The starting design, a 94-residue minibinder, lay with its third and fourth helices against a largely helical surface of its target, a SWIM zinc finger family protein from Enterococcus.

Target sequence: MNNWKEYFLETTIDLGYSYFIGEQVKNFKVKQKQITANITSNENYHAIIDLVDHFYLEKMVCSCPCLSNDHCPHLVAVLFEYNKYLQKKDANNSAYLVSYAEDSQIRPFLKMILKENDHLAKRFQQYIYSDASFDINKYQAYYEKQSASSLKKEPADKKRGLKKKKQILSVKQMEYLNYSKQKIQHTIQENWHSPTIRTQYVNYLLKNRIYKEAEKVLQESLLLDRQSPDLVQLHRYSLKKLYYKLGKKKHT

Starting binder: SRVEALYAKAKEEVKKELSPYLSPGLQNAVAEIVIFPLKRGEPAFALAGSLRVLMENDVPEDDIDASLEIVYNLHDYYSVELLILKQQIAKEES

Here is the predicted structure of the unmutated complex.
């Protein structure tokens, strides 16, 4: 959250930062999209900052006598305090979400993050391995069994696992049957839960170079298909190839 | 049956198209993975299963990309061929 720094000179930012670390910002309050605070430097000044949202500032004013009292270091000090406030609020919200969410929501998400981030994966392993209740020999046997089965895996038996499953027409099948564009769009929306429908839509978006929407659909697919490790891996691979094509660092 | 002949044809064409990129063992493994999702009309699982096998066998990314494109296109093509065949069978039975 650093967009506001673009509106200030670097020397102004440096001086405002010194006020912030010197704890000269007092009576800091955020209420209904307005920040108010006092800054004690050579005298006590009052700052008011109006927000549009957490990224955009609408208006800033300070009671100091400087010629640019809408771009002064006192406002910078208050904005650093606001960043600190937002960081604490986000941390508390995340902690509450961990306590609130069910294990069935947390486990797939955790597996996804650990697969994407080697540093976090190593930290997680150390945390689990160091727990006094962790039996390394039991885990090693489990690991070896899992590794062996993945080398030979094919769908074995689905007779008793076969449920009544509605067959969803592919986009190509709908085109062959001369569905109108409106009927195709409605069918896609109605069957958005289907990985098949979303995969075909992503392919359409990529061929038409609509990359932002393709990214959104792939990100959503990571969550919707979280119970299938193979589908999640596919979506991550697709995102990696998309980000590489866009010239971004591959680190997403 | 005519449906099973179509699946056999699809399997052989998948292996043929993969031959520039994959070893014979991998050609067969990917082709087997594709047939089950084709029976169910689920190309996303054909792609996901193929990707897993290719990554587990350390296939270079350029060959993975080419193979997945082949899998998607052939699955897409044969899904329409299967629909056409089923329509013909239904018409003959009426």
């Amino acid at each position: 959250m650093n967009n506001w720094k673009e509106y200030f000179l670097e020397t102004t930012i440096d001086l405002g930062y010194s006020y912030f670390i010197g704890e000269q910002v007092k009576n800091f309050k955020v209420k209904q999209k307005q920040i108010t605070a006092n800054i004690t430097s050579n005298e006590n000044y009052h700052a008011i900052i109006d927000l549009v949202d957490h990224f955009y500032l609408e208006k800033m004013v300070c009671s100091c006598p400087c010629l640019s009292n809408d771009h002064c270091p006192h406002l910078v000090a208050v904005l650093f305090e606001y960043n600190k406030y937002l960081q604490k609020k986000d941390a508390n919200n995340s902690a509450y979400l961990v306590s609130y969410a069910e294990d069935s929501q947390i486990r797939p998400f955790l597996k996804m993050i650990l697969k994407e981030n080697d540093h976090l994966a190593k930290r997680f392993q150390q945390y689990i391995y160091s727990d006094a209740s962790f039996d390394i020999n039991k885990y090693q046997a489990y690991y070896e069994k899992q590794s062996a089965s993945s080398l030979k895996k094919e769908p074995a038996d689905k007779k008793r696992g076969l449920k009544k499953k509605k067959q969803i027409l592919s986009v190509k099948q709908m085109e062959y049957l001369n569905y109108s564009k409106q009927k195709i769009q409605h069918t896609i929306q109605e069957n958005w839960h289907s990985p098949t429908i979303r995969t075909q839509y992503v392919n359409y978006l990529l061929k038409n170079r609509i990359y932002k929407e393709a990214e959104k659909v792939l990100q959503e697919s990571l969550l919707l298909d979280r119970q299938s490790p193979d589908l999640v891996q596919l979506h991550r691979y697709s995102l990696k190839k998309l980000y590489y094509k866009l010239g971004k660092k591959k680190h997403t | 049956s005519r449906v099973e002949a179509l699946y056999a044809k699809a399997k052989e064409e998948v292996k043929k198209e993969l031959s520039p990129y994959l070893s014979p063992g991998l050609q067969n493994a990917v082709a087997e993975i594709v047939i089950f999702p084709l029976k169910r009309g689920e190309p996303a699982f054909a792609l996901a299963g193929s990707l897993r096998v290719l990554m587990e066998n350390d296939v270079p990314e350029d060959d993975i990309d080419a193979s997945l494109e082949i899998v998607y296109n052939l699955h897409d093509y044969y899904s329409v061929e299967l629909l056409i065949l089923k329509q013909q069978i239904a018409k003959e039975e009426s």

Helix 3 ran from target Pro195 and Thr196 across Leu231 and Leu234, with binder Arg52 pairing with target Asp230. Helix 4 stretched from target Tyr237, Lys240 and Lys241, past Asn203, to a patch around Tyr176. All structures were computed rather than measured, as was every verdict on whether binding rose, fell or held.

Round 1 combined p.Ala48Tyr, p.Met55Gln and p.Glu61Trp. Ala48 had nestled against target Asp230, Leu231 and Leu234, Met55 against Gln233, and Glu61 had formed salt bridges with Lys240 and Lys241. Predicted affinity fell sharply, and no reliable pose emerged. Crowding by the tyrosine and loss of the acid were both plausible causes.

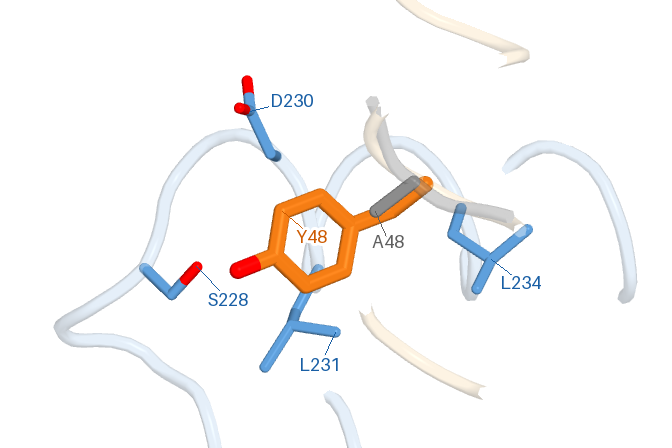
Binder p.Ala48Tyr near target Asp230, Leu231 and Leu234, with the old side chain gray, the new one orange and target residues blue. Here and below, any dashes link polar atoms that lie close in one sampled model; the description keeps to bonds found in a majority of the models.

Round 2 tried p.Phe45His, p.Glu56Ile and p.Glu61Arg. Phe45 had rested on target Leu231, Glu56 had no steady partner, and Glu61 faced the two lysines. Predicted binding was greatly reduced, leaving the binder's placement uncertain. Histidine probably suited the leucine less well, while arginine would have brought positive charge to an already positive site.

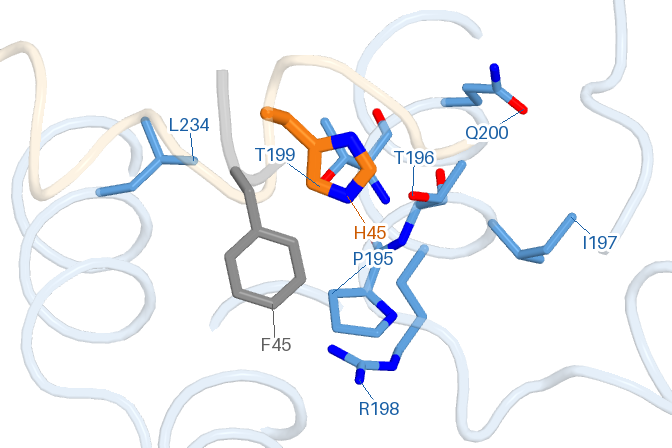
Binder p.Phe45His with target Pro195, Thr196, Gln200 and Leu234.

Round 3 paired p.Pro43Gln with p.Ser79Leu. Pro43 had leaned on target Thr196, and Ser79 shared a backbone hydrogen bond with Gln173. The pair was predicted to strengthen binding and was carried forward as the best design so far. In a shifted pose, Gln43 hydrogen-bonded to target Gln200, and both it and Ala44 made backbone hydrogen bonds with Thr196. Leu79 kept the Gln173 bond and added packing there, while Arg52 settled against target Asp230. Unlike proline, glutamine offers a backbone NH and a polar side chain, which may have suited this polar spot, though neither substitution was tested alone.

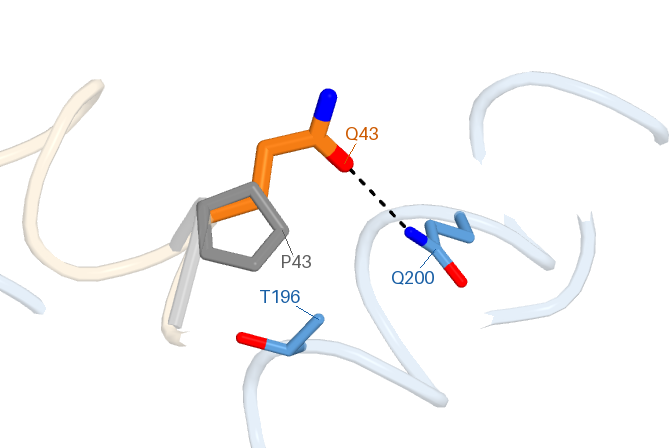
Binder p.Pro43Gln with target Thr196 and Gln200.

Round 4 introduced p.Glu4Met, p.Glu61Gln and p.Ile64Val. Glu4 had no lasting target contact; Glu61 and Ile64 both lay on target Tyr237, with Glu61 still bridging the lysines. Predicted affinity fell. The pose moved, and Val64 still reached Tyr237, but Gln61 only grazed it and Lys240. Since glutamine is close to glutamate in shape, the missing charge was the likeliest explanation.

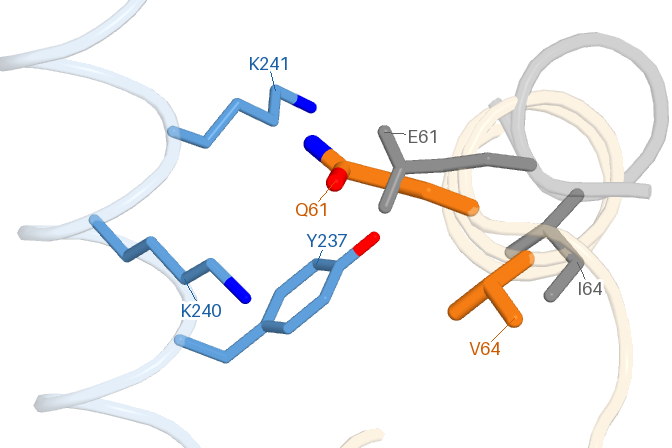
Binder p.Glu61Gln and p.Ile64Val with target Tyr237, Lys240 and Lys241.

In round 5 came p.Gln43Met, p.Tyr72Trp and p.Leu79Phe, at positions hydrogen-bonded to target Thr196 and Gln200, to Asn203, and to Gln173, respectively. Together they were predicted to weaken binding. Met43 kept only the backbone bond, Trp72 spread over target Thr199, Gln200 and Asn203 without hydrogen bonding, and Phe79 merely brushed Gln173 and nearby residues. Helix 4 also lost its packing on target Lys172 as the pose shifted. Added hydrophobic bulk apparently could not replace the polar contacts.

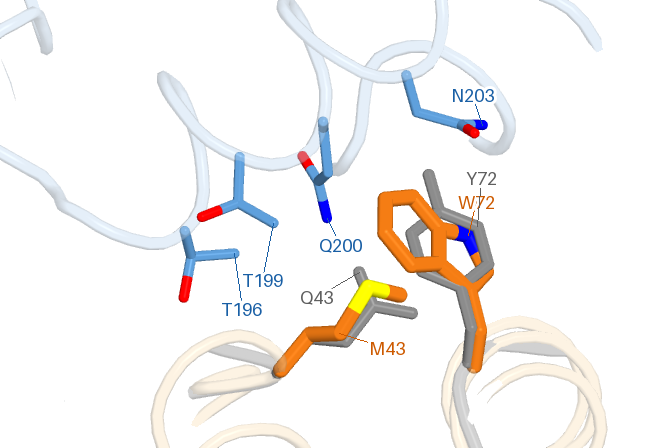
Binder p.Tyr72Trp and p.Gln43Met with target Thr196, Thr199, Gln200 and Asn203.

Round 6 made p.Lys39Ser, at a position without steady target contact, and p.Glu61Arg, at the partner of target Lys240 and Lys241. Predicted binding dropped steeply. Arg61 sat close to the like charge of Lys240, and the displaced binder also lost the salt bridge from Asp65 to target Lys241 and the bond from Leu79 to Gln173. With Ser39 making no steady contact either, repulsion at position 61 was the probable cause.

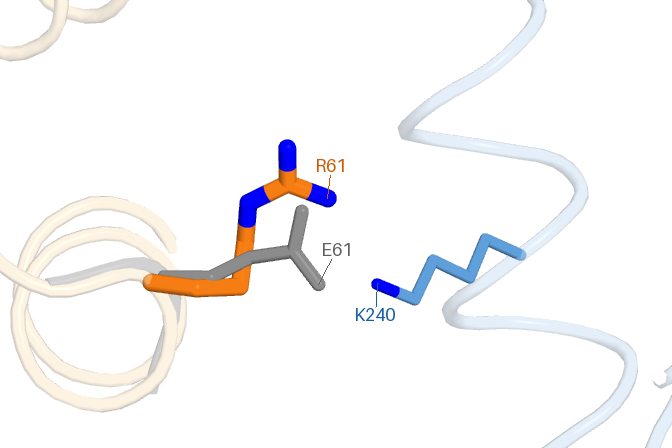
Binder p.Glu61Arg with target Lys240.

Round 7 tested p.Leu47Glu and p.Leu79Asn, replacing the leucines that lay against target Leu234 and Gln173. Predicted affinity was far lower, and the complex could not be modelled with confidence. Setting a carboxylate against the nonpolar Leu234 was probably costly, although the asparagine may have contributed.

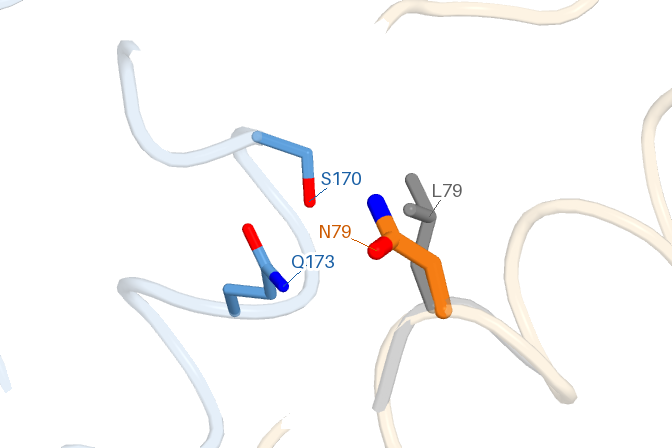
Binder p.Leu79Asn with target Ser170 and Gln173.

Round 8 brought together p.Ala44Gly, p.Asp65Leu and p.Asp76Asn. Ala44 had fitted against target Pro195 and Thr196, Asp65 bonded to Tyr237 and Lys241, and Asp76 lay against Lys172. The set was predicted to weaken binding severely and gave no dependable pose. Removing acids beside target lysines could explain this, as could glycine's lost methyl group and poor helix propensity.

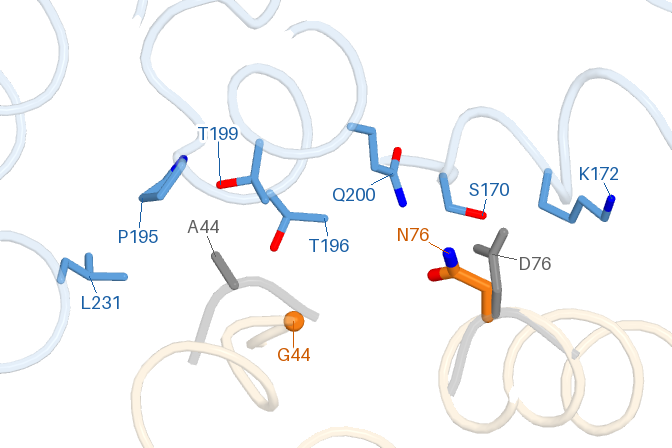
Binder p.Ala44Gly and p.Asp76Asn with target Lys172, Pro195 and Thr196.

The substitutions in round 9 were p.Arg40Glu, p.Glu42Ile and p.Phe45Asn. Arg40 and Glu42 had only skimmed target Gln167 and Thr196, respectively, whereas Phe45 packed against Leu231. Predicted binding was much reduced, with no settled placement. As in round 2, a more polar residue had replaced Phe45, suggesting that its hydrophobic ring mattered.

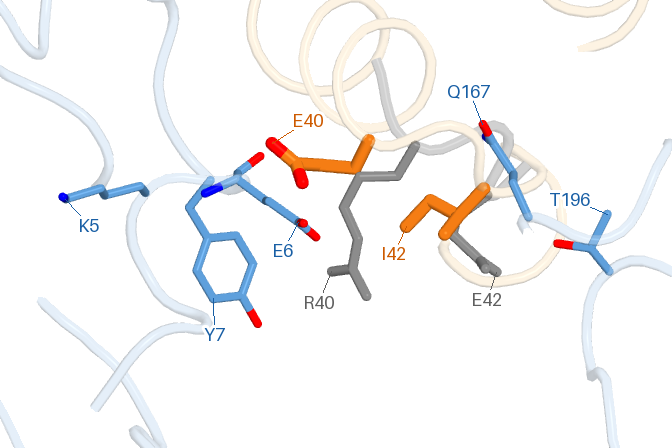
Binder p.Arg40Glu and p.Glu42Ile with target Gln167 and Thr196.

Round 10 combined p.Glu42Pro, p.Leu47Phe and p.Leu79Gln, where the old residues had grazed target Thr196, packed on Leu234 and bonded to Gln173, respectively. Predicted affinity fell a long way. Yet in the altered pose Phe47 reached target Thr199 as well as Leu234, Gln79 added a hydrogen bond to Ser170, and Asp76 gained a salt bridge to Lys207. Meanwhile, Tyr72 lost its hydrogen bond to target Asn203, and Ala44 and Arg52 lost packing. The larger ring may have nudged helix 3, but this mixture of contacts did not explain so large a fall.

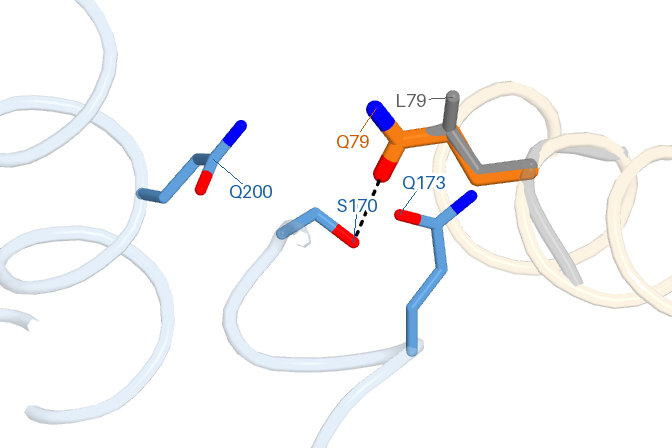
Binder p.Leu79Gln with target Ser170, Gln173 and Gln200.

Round 11 tried p.His75Phe, p.Leu79Ser and p.Lys86Glu. Of the old residues, only Leu79 had steadily touched the target, at Gln173. Predicted binding improved, and this became the best design so far. The pose shifted, the restored Ser79 kept the backbone bond without leucine's packing, and neither Phe75 nor Glu86 found a steady partner. The contacts left the gain unexplained, though they showed that leucine at 79 was dispensable in this setting.

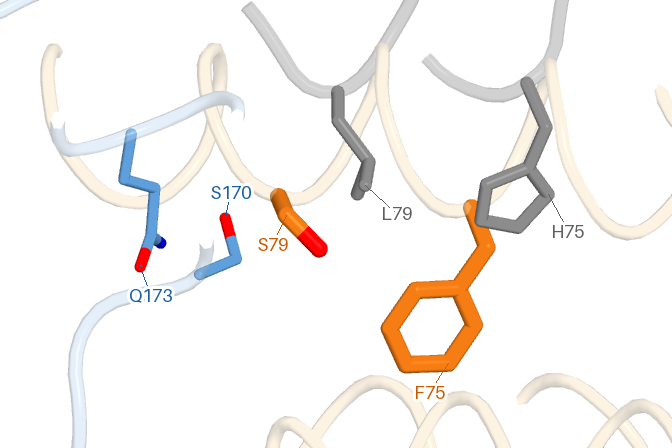
Binder p.Leu79Ser and p.His75Phe with target Ser170 and Gln173.

Round 12 paired p.Ala44Lys with p.Glu56Gln. Ala44 had been tucked against target Pro195 and Thr196, while Glu56 lacked a regular contact. Predicted affinity plunged, and no trustworthy pose was found. Lysine was probably too long for the site; together with the glycine variant, this suggested a close fit around alanine.

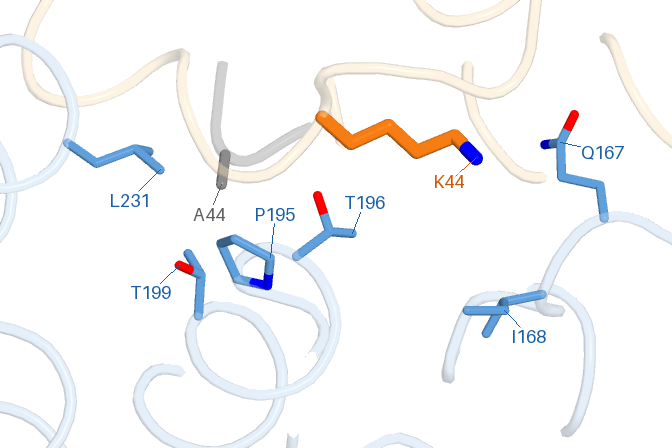
Binder p.Ala44Lys with target Pro195, Thr196, Thr199 and Leu231.

Round 13 made p.Val53Arg and p.Leu83Arg. Val53 had no stable contact with the target, whereas Leu83 sat among its Gln173, Tyr176 and Leu177. The arginines were predicted to weaken binding greatly, and the pose became uncertain. Forcing a charge into that largely nonpolar patch seemed the likelier cause.

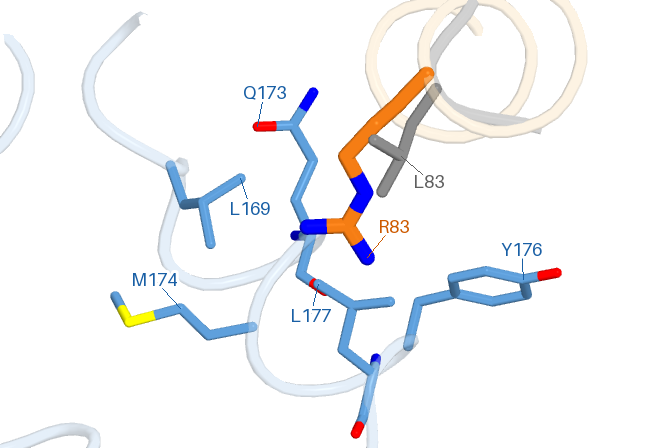
Binder p.Leu83Arg with target Gln173, Tyr176 and Leu177.

Round 14 introduced p.Ile33Trp, p.Leu47Val and p.Ile84Leu. Ile33, in helix 2, had no steady target contact, Leu47 met target Leu234, and Ile84 met Tyr176. Predicted binding was reduced. Val47 and Leu84 kept those partners in a shifted pose, and Trp33 gained none. Subtler changes in shape or helix packing may have mattered, but the contacts gave no clear reason.

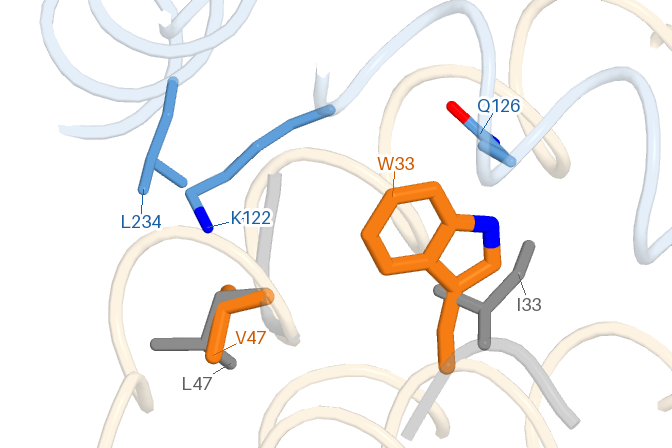
Binder p.Ile33Trp and p.Leu47Val with target Lys122, Gln126 and Leu234.

Round 15 tested p.Leu47Gln and p.Glu61Thr, at the residues facing target Leu234 and the Lys240 and Lys241 pair. Predicted affinity fell heavily, with no convincing pose. The variant gave up both a hydrophobic side chain and a complementary charge, and either loss could have been responsible.

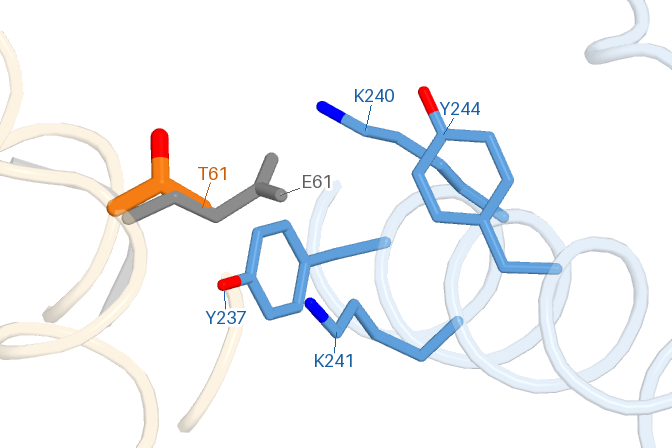
Binder p.Glu61Thr with target Tyr237, Lys240, Lys241 and Tyr244.

Round 16 combined p.Gly25Thr, p.Gly41Tyr and p.Asn57Arg. Gly25 and Asn57 had no consistent target contacts, and Gly41, in the loop before helix 3, lightly touched target Gln167 and Thr196. Predicted binding was far weaker, and the binder could not be placed reliably. So little contact hardly explained this; the glycines may have allowed backbone conformations that larger residues disfavor.

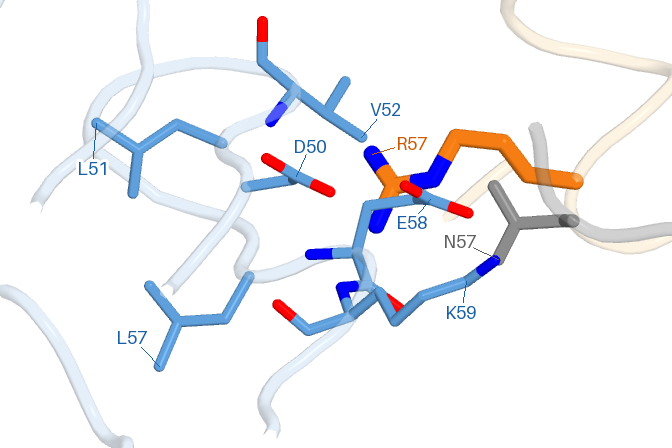
Binder p.Asn57Arg with target Asp50, Glu58 and Lys59.

The best design overall came from round 11 and carried p.Pro43Gln, p.His75Phe and p.Lys86Glu relative to the start. Its predicted binding was far better than the starting design's, with a confidently modelled interface in which Glu42 also hydrogen-bonded to target Thr196.

Final binder: SRVEALYAKAKEEVKKELSPYLSPGLQNAVAEIVIFPLKRGEQAFALAGSLRVLMENDVPEDDIDASLEIVYNLFDYYSVELLILEQQIAKEES

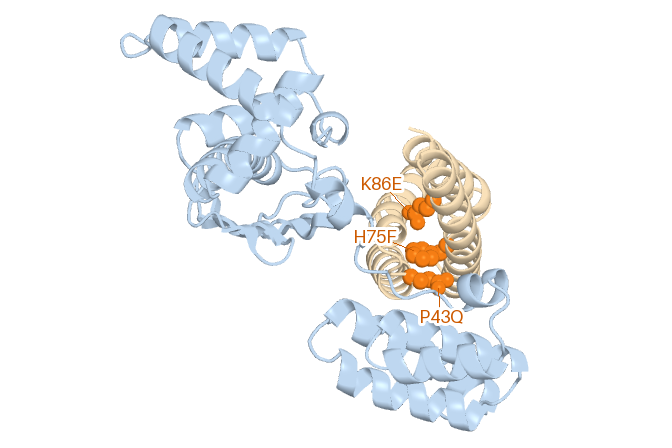
The final complex, with the target pale blue, the binder pale orange and side chains that differ from the start as orange spheres.

Because substitutions always came in groups, preferences at single positions remained inferences. The predictions favored a binder with glutamine at 43 to hydrogen-bond with target Thr196 and Gln200, and small alanines at 44 and 48 where helix 3 lay close. They favored hydrophobic Phe45, Leu47 and Leu51 over target Leu231 and Leu234, Ile64 and Leu68 on Tyr237, and Val80, Leu83 and Ile84 around Tyr176. Polar partners completed the interface: binder Glu61 and Asp65 for the target's Lys240 and Lys241 pair, Arg52 for Asp230, and Tyr72 for Asn203, while serine sufficed at 79. The predictions argued against neutralizing or reversing the charge at binder position 61, putting polar or charged residues at 45, 47 or 83, enlarging the alanines, and assuming that glycines with little target contact are free to change.